# Mutating a nanobody against a DUF4192 domain-containing protein

The target was a DUF4192 domain-containing protein from Kitasatospora, and the sequence used may represent just one domain of it. The binding site was mostly helical, combining hydrophobic side chains with charged and polar ones.

Target sequence: SRKAIIGGLDPVGPPADAAQCEALSRAEAVDALAREQRLALLDQAFAEFRAGARELDADRTAQLLLALRDRLVRDRGVEYARPDELAPAERLWRFLARRAVPPYEGCAVAPLTLLAWTSWVAGDTATARVVLGHVLRLAPGYLLAELLYESLNDGMTPQGLLAAVEAQRRRREEPGDATVPGEEPRPPAGGAPNAEAPPPA

Starting nanobody (VHH, 117 residues): DVQLVESGGGVVQPGGSLRLSCVASGYTSSIYIIGWYRQAPGKEREKVAHIYSNGHTSYADSAKGRFTISRDESKNTVYLQMNSLRPEDTAAYYCRAMTFFGAEEYWGQGTLVTVSS

Computed backbone of the complex, before any changes:
């Protein structure tokens, strides 16, 4: 049910909540890290969850929650969408969402949105819809959640979106490309979308 | 960088029509959704319509049946055909281009639509 799904995502209680709150107050300096370093924090945590981890210490958890406020770091999480990645991704997002303890409840918005995406890709559309509705009550106007909710409610399937996700992931993995998805800075030839590389569809 | 330039706004009587245009330049392969938003005085900006790279379109309830979003790829232009206009449609209309996952978004400067007698 909707209540059971949302209730299972409530922040952890005592004593973990106090320890996590203190870690969050200390971790605000994560914004001073380069984006590449923040991406590496996420990739390392995900690799551990793939290997069977079920938790992270409070300081790493805090750094990740704050790093996911950067939309480009969050979008790396969208890319954990291959079949063997879905279960560990779901576990990571649930873990992170529950560690956004008061007064940092806003830090749950990104991991909850990622949970909804992962659930939808995994075929659990009911969970995805419930979680997206909850995210939009917490953060009206949060763009990723709005776009996913629109797509889901319009009857789109995740398969078309997954093609775009996989294309973006391959561009990230190209040698020497630690940067922007793909464009040479110099010459959009004015309206170059005709020459637009891969239409995601 | 992506730049979006809107045109086609103006003053029209109730029941009339206007076609808005959004010309995109500097377009990157990562832009997946282009849309129209509007903001009436004293109100929050709201979605009117989206068009996705795969051709899918989506409309706000207030626009459904009266407005049509379309794309001419040869001109890098997205249109909003607005029919049966009502005074409630009076607003500044903005073009928005987005990556699908929302990490990057771009806004035009807006074009004003006034529906009044």
């Amino acid at each position: 049910s909707r209540k059971a799904i949302i209730g299972g995502l409530d922040p952890v209680g005592p004593p973990a909540d106090a320890a996590q709150c203190e870690a969050l107050s200390r971790a605000e300096a994560v914004d001073a890290l380069a984006r590449e370093q923040r991406l590496a924090l996420l990739d390392q945590a995900f690799a551990e969850f793939r290997a069977g981890a079920r938790e992270l210490d409070a300081d790493r958890t805090a750094q990740l929650l704050l790093a996911l406020r950067d939309r480009l770091v969050r979008d790396r999480g969208v890319e954990y969408a291959r079949p063997d990645e879905l279960a560990p991704a779901e576990r990571l997002w649930r873990f992170l969402a529950r560690r956004a303890v008061p007064p940092y409840e806003g830090c749950a918005v990104a991991p909850l949105t990622l949970l909804a995406w992962t659930s939808w890709v995994a075929g659990d559309t009911a969970t995805a819809r419930v979680v997206l509705g909850h995210v939009l009550r917490l953060a009206p106007g949060y763009l990723l959640a709005e776009l996913l909710y629109e797509s889901l409610n319009d009857g789109m399937t995740p398969q078309g979106l997954l093609a775009a996700v996989e294309a973006q992931r391959r561009r990230r993995e190209e040698p020497g490309d630690a940067t922007v998805p793909g464009e040479e800075p110099r010459p959009p030839a004015g309206g170059a979308p005709n020459a637009e590389a891969p239409p995601p569809a | 960088d992506v730049q979006l330039v809107e045109s086609g706004g103006g003053v029209v009587q109730p029941g009339g029509s206007l076609r808005l245009s959004c010309v995109a330049s500097g377009y990157t392969s990562s832009i997946y959704i282009i849309g129209w938003y509007r903001q009436a005085p004293g109100k929050e900006r709201e979605k009117v319509a989206h068009i996705y790279s795969n051709g899918h379109t989506s409309y706000a309830d207030s626009a459904k049946g009266r407005f049509t979003i379309s794309r001419d790829e040869s001109k890098n232009t997205v249109y909003l055909q607005m029919n049966s206009l009502r005074p409630e449609d009076t607003a500044a209309y903005y073009c928005r281009a987005m990556t699908f996952f929302g990490a990057e978004e771009y806004w035009g400067q807006g074009t004003l639509v006034t529906v009044s007698s």

All structures and effects described here were computed from predicted models of the interface, and none was measured. Residues are numbered sequentially along each chain, without an antibody numbering scheme.

At the start, the nanobody's CDR2 loop and framework residue K47 faced a polar patch of the target formed by E150, S151 and D154. CDR1 touched the target's L147 and L161, while CDR3 reached across R71, L72, R74, V78, L143 and L144. Every mutation was made in the nanobody, on the running best.

## Trial 1: E104L and E105D

Both mutations lay in CDR3, where E104 had no stable contact with the target and E105 only grazed the target's L143.

The pair was expected to enhance affinity, and the double mutant became the running best. The nanobody shifted, leaving L104 still without a stable partner and D105 lightly touching the target's R71. Placing an acid near that arginine may have helped, as may removing the charge at 104, but the two effects could not be separated.

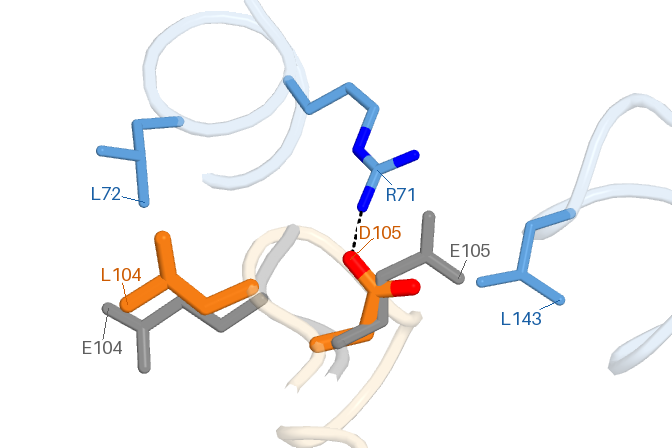
E104L and E105D near the target's R71, L72 and L143, with old side chains in gray, new ones in orange and target residues in blue. The close-ups each come from a single predicted structure, whose polar contacts are dashed; the text goes by what most predictions agree on, which may be fewer bonds.

## Trial 2: S58Y and D105S

In CDR2, S58 hydrogen-bonded to the target's E150 and D154 and packed against E150. D105 had only its light contact with R71.

Together, these mutations were expected to reduce affinity greatly. Y58 still rested on E150 but made none of the serine's hydrogen bonds, and S105 merely brushed the target's tail. As the pose shifted, the nanobody's H50 lost its bond to E150 and Y52 its bond to S151, although R96 gained a salt bridge with the target's E196. The bulky ring may have disturbed the polar patch, though D105S could also have contributed.

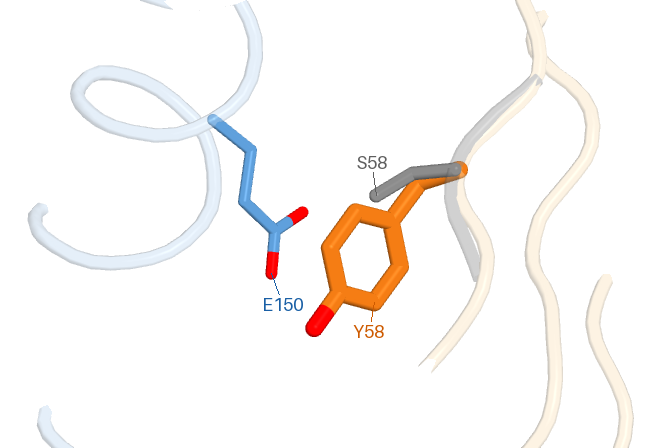
S58Y beside the target's E150, with the old binder laid onto the new pose.

## Trial 3: Y52T

The CDR2 residue Y52 hydrogen-bonded to the target's E150 and S151 and packed against M156.

Threonine here was expected to reduce affinity sharply. It made only glancing contact with L147 and E150, and the shifted nanobody lost the bonds from K47 and H50 to E150. Threonine has a hydroxyl too, but was probably too short to put it where tyrosine did.

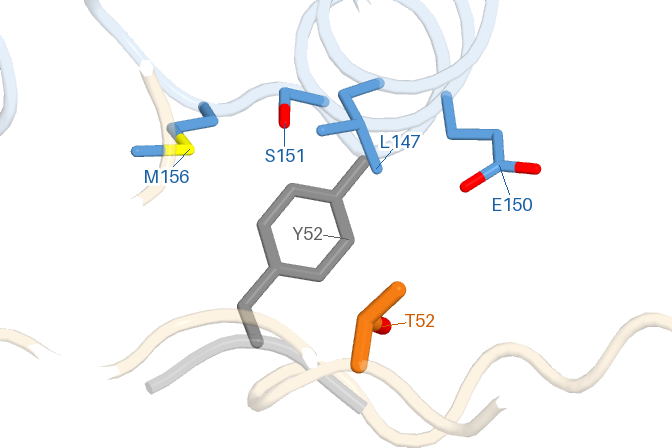
Y52T among the target's L147, E150, S151 and M156.

## Trial 4: R96A

R96, at the base of CDR3, packed against the target's L143.

A large reduction in affinity was expected from this mutation. A96 made no lasting contact, and the pose moved enough to break the bonds from Y52 to the target's S151 and from S58 to D154. The lost L143 contact alone hardly explained so large an effect, so the arginine may also have supported the loop or complemented the nearby acidic surface.

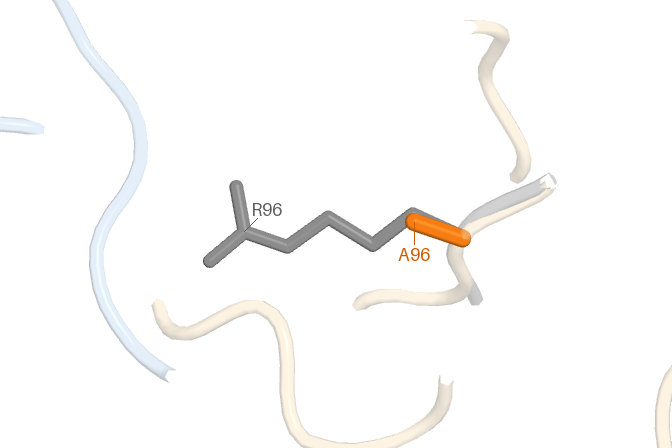
R96A, with the old binder laid onto the new pose and no target residue close enough to be drawn.

## Trial 5: Y32L

In CDR1, Y32 lay against the target's L161.

Leucine was expected to leave affinity about the same, so the running best stood. L32 packed on the target's A164 instead. The nanobody's F100 traded L161 and A164 for D75 and Q168, while F101 lost its backbone bond to R74. This side of the interface seemed able to exchange one set of contacts for another.

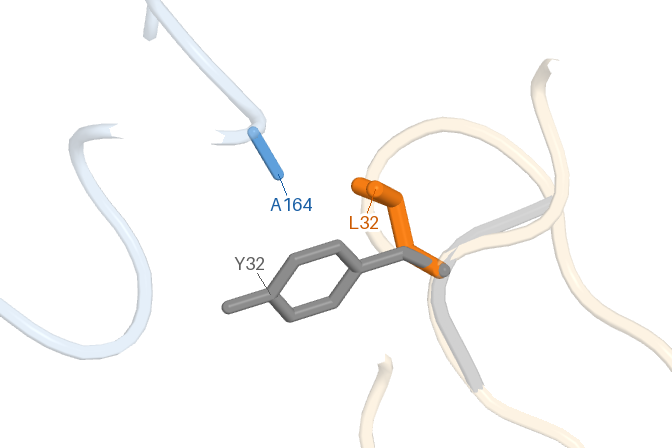
Y32L next to the target's A164, with the old binder laid onto the new pose.

## Trial 6: S58W

This mutation put the largest aromatic side chain in place of S58, the serine bonded to the target's E150 and D154.

On its own, it was expected to reduce affinity greatly. W58 packed on E150 without hydrogen-bonding, and both H50 and Y52 lost their bonds to that glutamate. As with tyrosine in trial 2, a large ring appeared to displace the neighbouring polar groups.

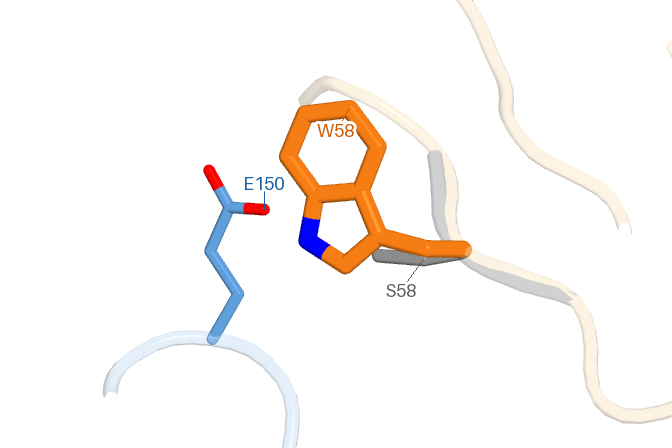
S58W against the target's E150, with the old binder laid onto the new pose.

## Trial 7: Y52F and F101N

Y52F removed the hydroxyl from the tyrosine that bonded to the target's E150 and S151. In CDR3, F101 sat among the target's V78, W117, L144, L148 and V165, with its backbone bonded to R74.

The expected result was a steep reduction in affinity. F52 kept the M156 contact but made no hydrogen bonds. N101 kept the backbone bond and lay against D75, away from the hydrophobic cluster. Either the missing hydroxyl or the polar amide could have been responsible.

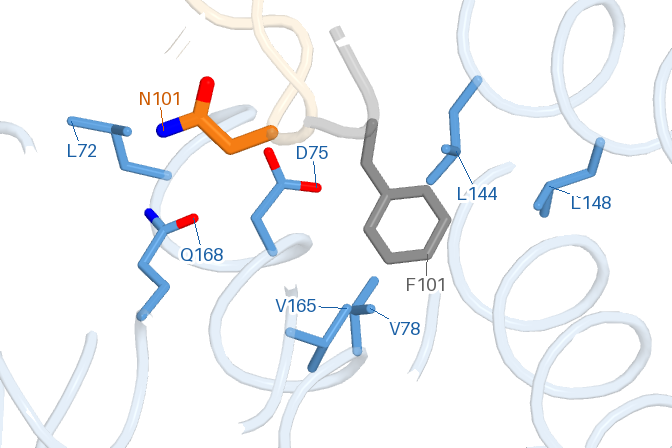
F101N amid the target's L72, D75, V78, L144, L148, V165 and Q168.

## Trial 8: S29G and Y52I

S29 in CDR1 only skimmed the target's R171, whereas Y52 engaged E150, S151 and M156.

This combination was also expected to reduce affinity severely. Neither new residue held a stable contact, and the bonds from H50 to the target's E150 and from S58 to D154 disappeared. Given how little S29 had touched, losing the tyrosine was the likelier cause.

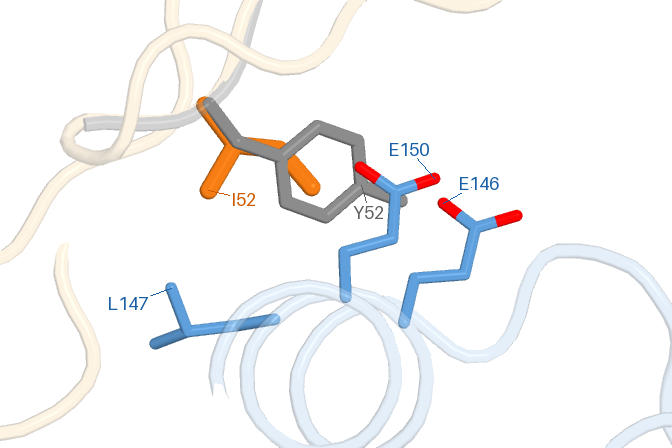
Y52I near the target's E146, L147 and E150, with the old binder laid onto the new pose.

## Trial 9: S58N and L104E

Asparagine replaced S58, the partner of the target's E150 and D154. L104, which had no stable contact, reverted to glutamate.

Little change in affinity was expected, and neither mutation was kept. N58 still packed on E150 and hydrogen-bonded to D154, while E104 found no partner. A compact polar residue seemed to suit position 58 better than the aromatic rings had.

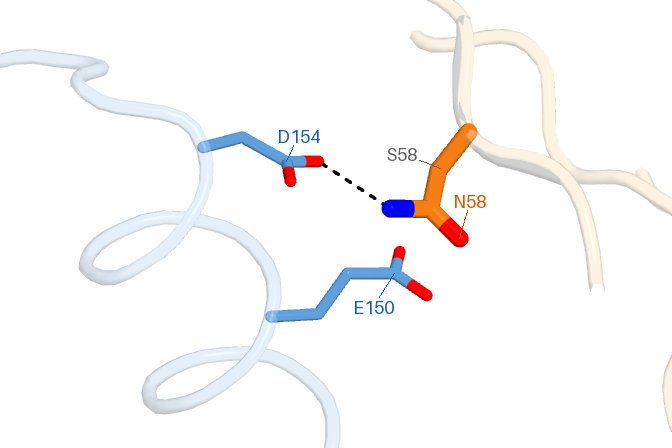
S58N with the target's E150 and D154, with the old binder laid onto the new pose.

## Trial 10: Y52N and F101I

These mutations replaced the tyrosine at the target's polar patch and the phenylalanine in the hydrophobic cluster around V78 and L144.

They were expected to reduce affinity, though less drastically than the earlier trials involving Y52. The nanobody adopted a different pose, with N52 bonded to the target's D154 and packed on M156, and I101 against A164, V165 and Q168. Those contacts may have partly compensated, but the rearrangement obscured each mutation's share.

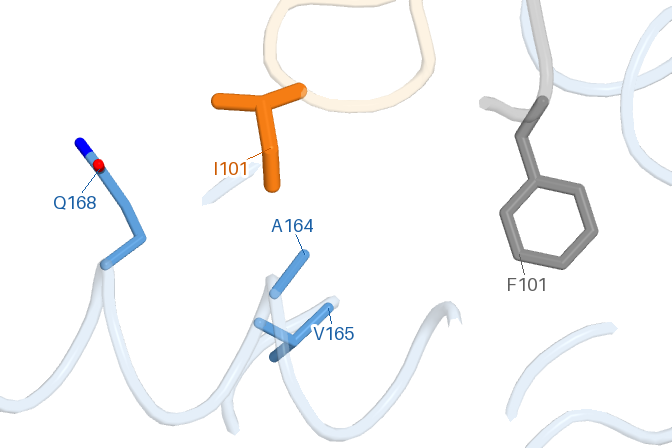
F101I beside the target's A164, V165 and Q168, with the old binder laid onto the new pose.

## Trial 11: S30Y and H56F

S30 in CDR1 made slight contact with the target's R171. H56 in CDR2 hydrogen-bonded to D154 and packed against D154 and M156.

Affinity was expected to stay roughly level, and the running best was retained. Y30 packed on the target's R171 and P181 and bonded to the backbone of T179. F56 gave up the hydrogen bond but lay against S151, D154 and M156. The added packing may simply have offset the lost polar contact.

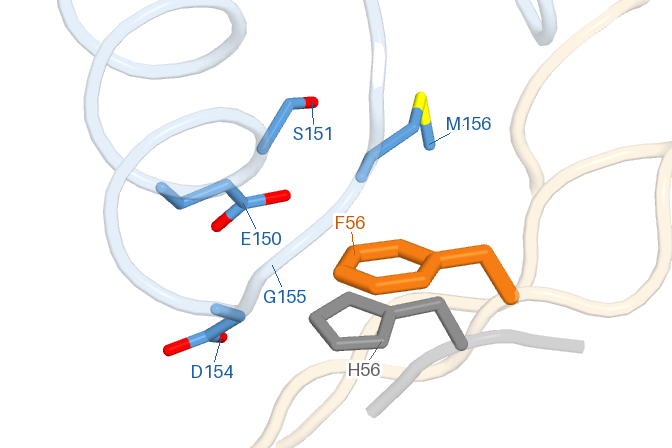
H56F near the target's E150, S151, D154, G155 and M156.

## Trial 12: Y52H and T57S

Alongside the replacement of Y52, with its bonds to the target's E150 and S151, came a conservative change at T57, which only brushed D154.

A major reduction in affinity was expected. H52 scarcely reached S151, S57 remained marginal, and S58 lost its bond to D154. Although histidine is both aromatic and polar, it probably lacked the reach of tyrosine.

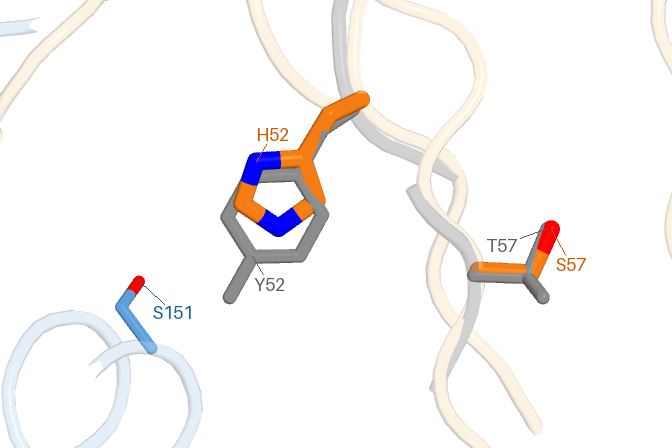
Y52H and T57S with the target's S151, with the old binder laid onto the new pose.

## Trial 13: Y32A and F100I

Y32 and the CDR3 residue F100 both packed against the target's L161, and F100 also touched A164 and V165.

The double mutant was expected to have much the same affinity and was not carried forward. A32 lost stable contact, while I100 still covered L161 and A164. Either both changes were tolerated or their effects cancelled.

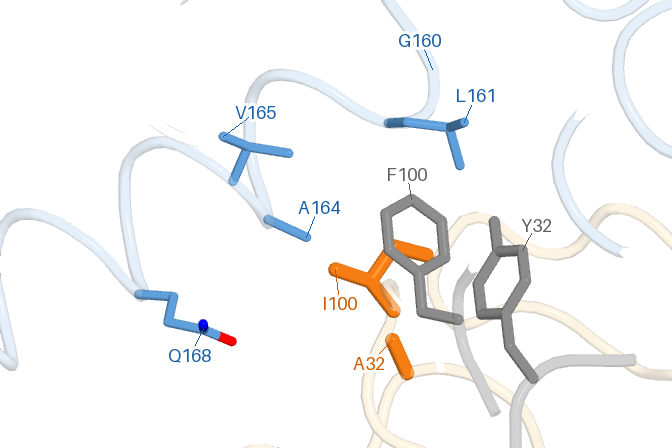
F100I and Y32A by the target's G160, L161, A164, V165 and Q168.

## Trial 14: Y52L

Leucine alone replaced Y52, the residue spanning the target's E150, S151 and M156.

The mutation was expected to reduce affinity heavily. L52 packed on the target's L147, but the bonds from H50 to E150 and from S58 to D154 were lost. Since the overall pose held, the result suggested that tyrosine helped organize the local hydrogen bonds, which hydrophobic packing could not replace.

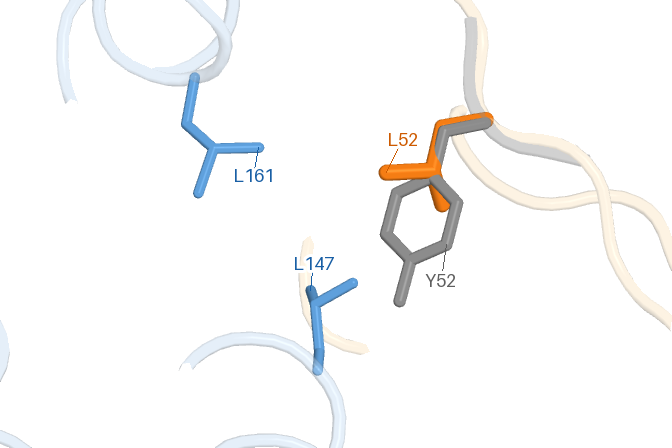
Y52L near the target's L147 and L161, with the old binder laid onto the new pose.

## Trial 15: F101G

Glycine removed the whole side chain of F101, which had packed among the target's V78, W117, L144, L148 and V165.

No appreciable change in affinity was expected, so the running best stayed. G101 preserved the backbone bond to R74, the neighbouring F100 picked up the V78 contact, and Y32 bonded to the backbone of the target's G160. The loop apparently compensated for the missing ring. This made Y52F the stronger suspect in trial 7, although asparagine need not behave like glycine.

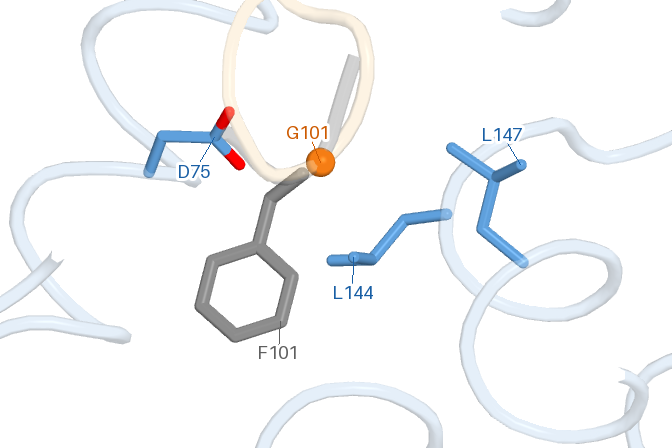
F101G near the target's D75, L144 and L147, with the old binder laid onto the new pose.

## Trial 16: Y32I and S58N

Y32 had rested on the target's L161, and S58 had bonded to E150 and D154.

Changing both was expected to reduce affinity. N58 made the same contacts as in trial 9, but I32 had no stable partner and F100 lost touch with the target's A164. Isoleucine may have fitted position 32 poorly, although neither mutation was tested alone.

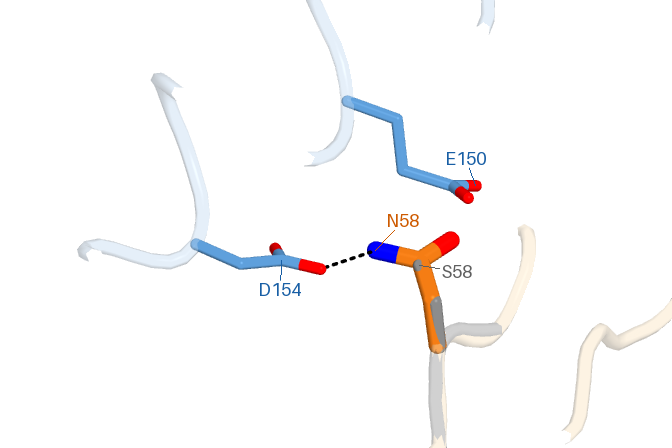
S58N facing the target's E150 and D154, with the old binder laid onto the new pose.

## Trial 17: F100I

F100, which packed on the target's L161, A164 and V165, was now mutated with Y32 left in place.

This change was expected to enhance affinity, and it became the running best. I100 packed only on L161. In the shifted pose, Y52 also reached L161 and N54 bonded to the backbone of the target's G160, though S58 let go of E150. The smaller side chain may have let CDR2 settle closer, and the comparison with trial 13 suggested that Y32A had masked the benefit.

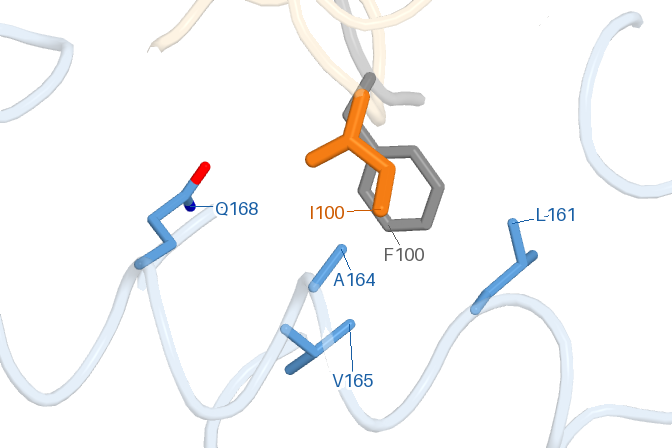
F100I against the target's L161, A164, V165 and Q168.

## Trial 18: I33V and M98R

I33 in CDR1 packed on the target's L147, and M98 in CDR3 on L143.

Their replacement was expected to leave affinity essentially unchanged, and neither mutation was adopted. V33 only grazed L147, while R98 packed on it, bonded to the L143 backbone and formed salt bridges with E146 and E150. Meanwhile, K47 and H50 lost their bonds to E150. The arginine seemed to compete with existing partners for that glutamate, giving no net gain.

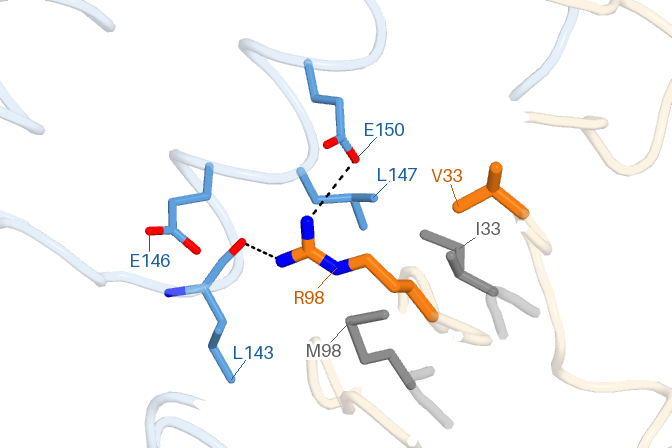
M98R and I33V with the target's L143, E146, L147 and E150.

## The final design

The best design overall came from trial 17 and carried F100I, E104L and E105D. It was expected to have enhanced affinity over the starting nanobody. In its confidently predicted interface, D105 formed a salt bridge with the target's R71.

Final nanobody sequence: DVQLVESGGGVVQPGGSLRLSCVASGYTSSIYIIGWYRQAPGKEREKVAHIYSNGHTSYADSAKGRFTISRDESKNTVYLQMNSLRPEDTAAYYCRAMTIFGALDYWGQGTLVTVSS

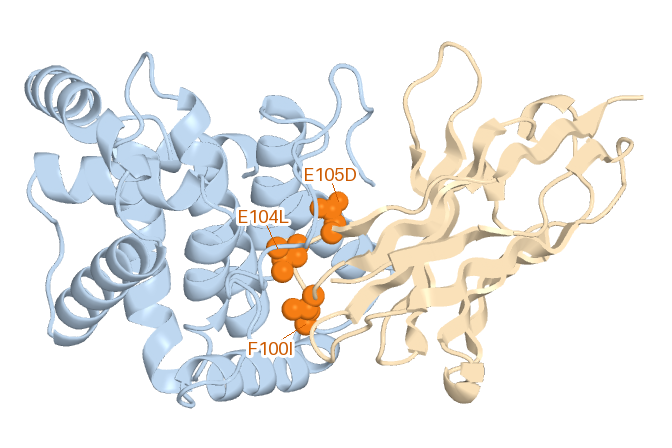
The final complex, with the target in pale blue, the nanobody in pale orange and the side chains that differ from the start as orange spheres.

## What this target wants from a binder

The predictions favored an intact polar network around the target's E150, S151 and D154, supplied by the nanobody's K47, H50, Y52, H56 and S58. Tyrosine at 52 was central, probably for both its reach and its hydroxyl, since every design lacking it fared worse. Position 58 suited a small polar side chain, and position 96 favored arginine over alanine.

The hydrophobic surface was more accommodating. Isoleucine was preferred to phenylalanine at 100, against the target's L161, with tyrosine retained at 32. Position 101 tolerated even glycine, with its backbone bond to R74 preserved. Leucine at 104 and aspartate at 105, near the target's R71, were favored as a pair.

The models argued against replacing Y52, putting large rings at 58 or truncating R96. New contacts offered little predicted benefit when they came at the expense of the existing bonds to E150.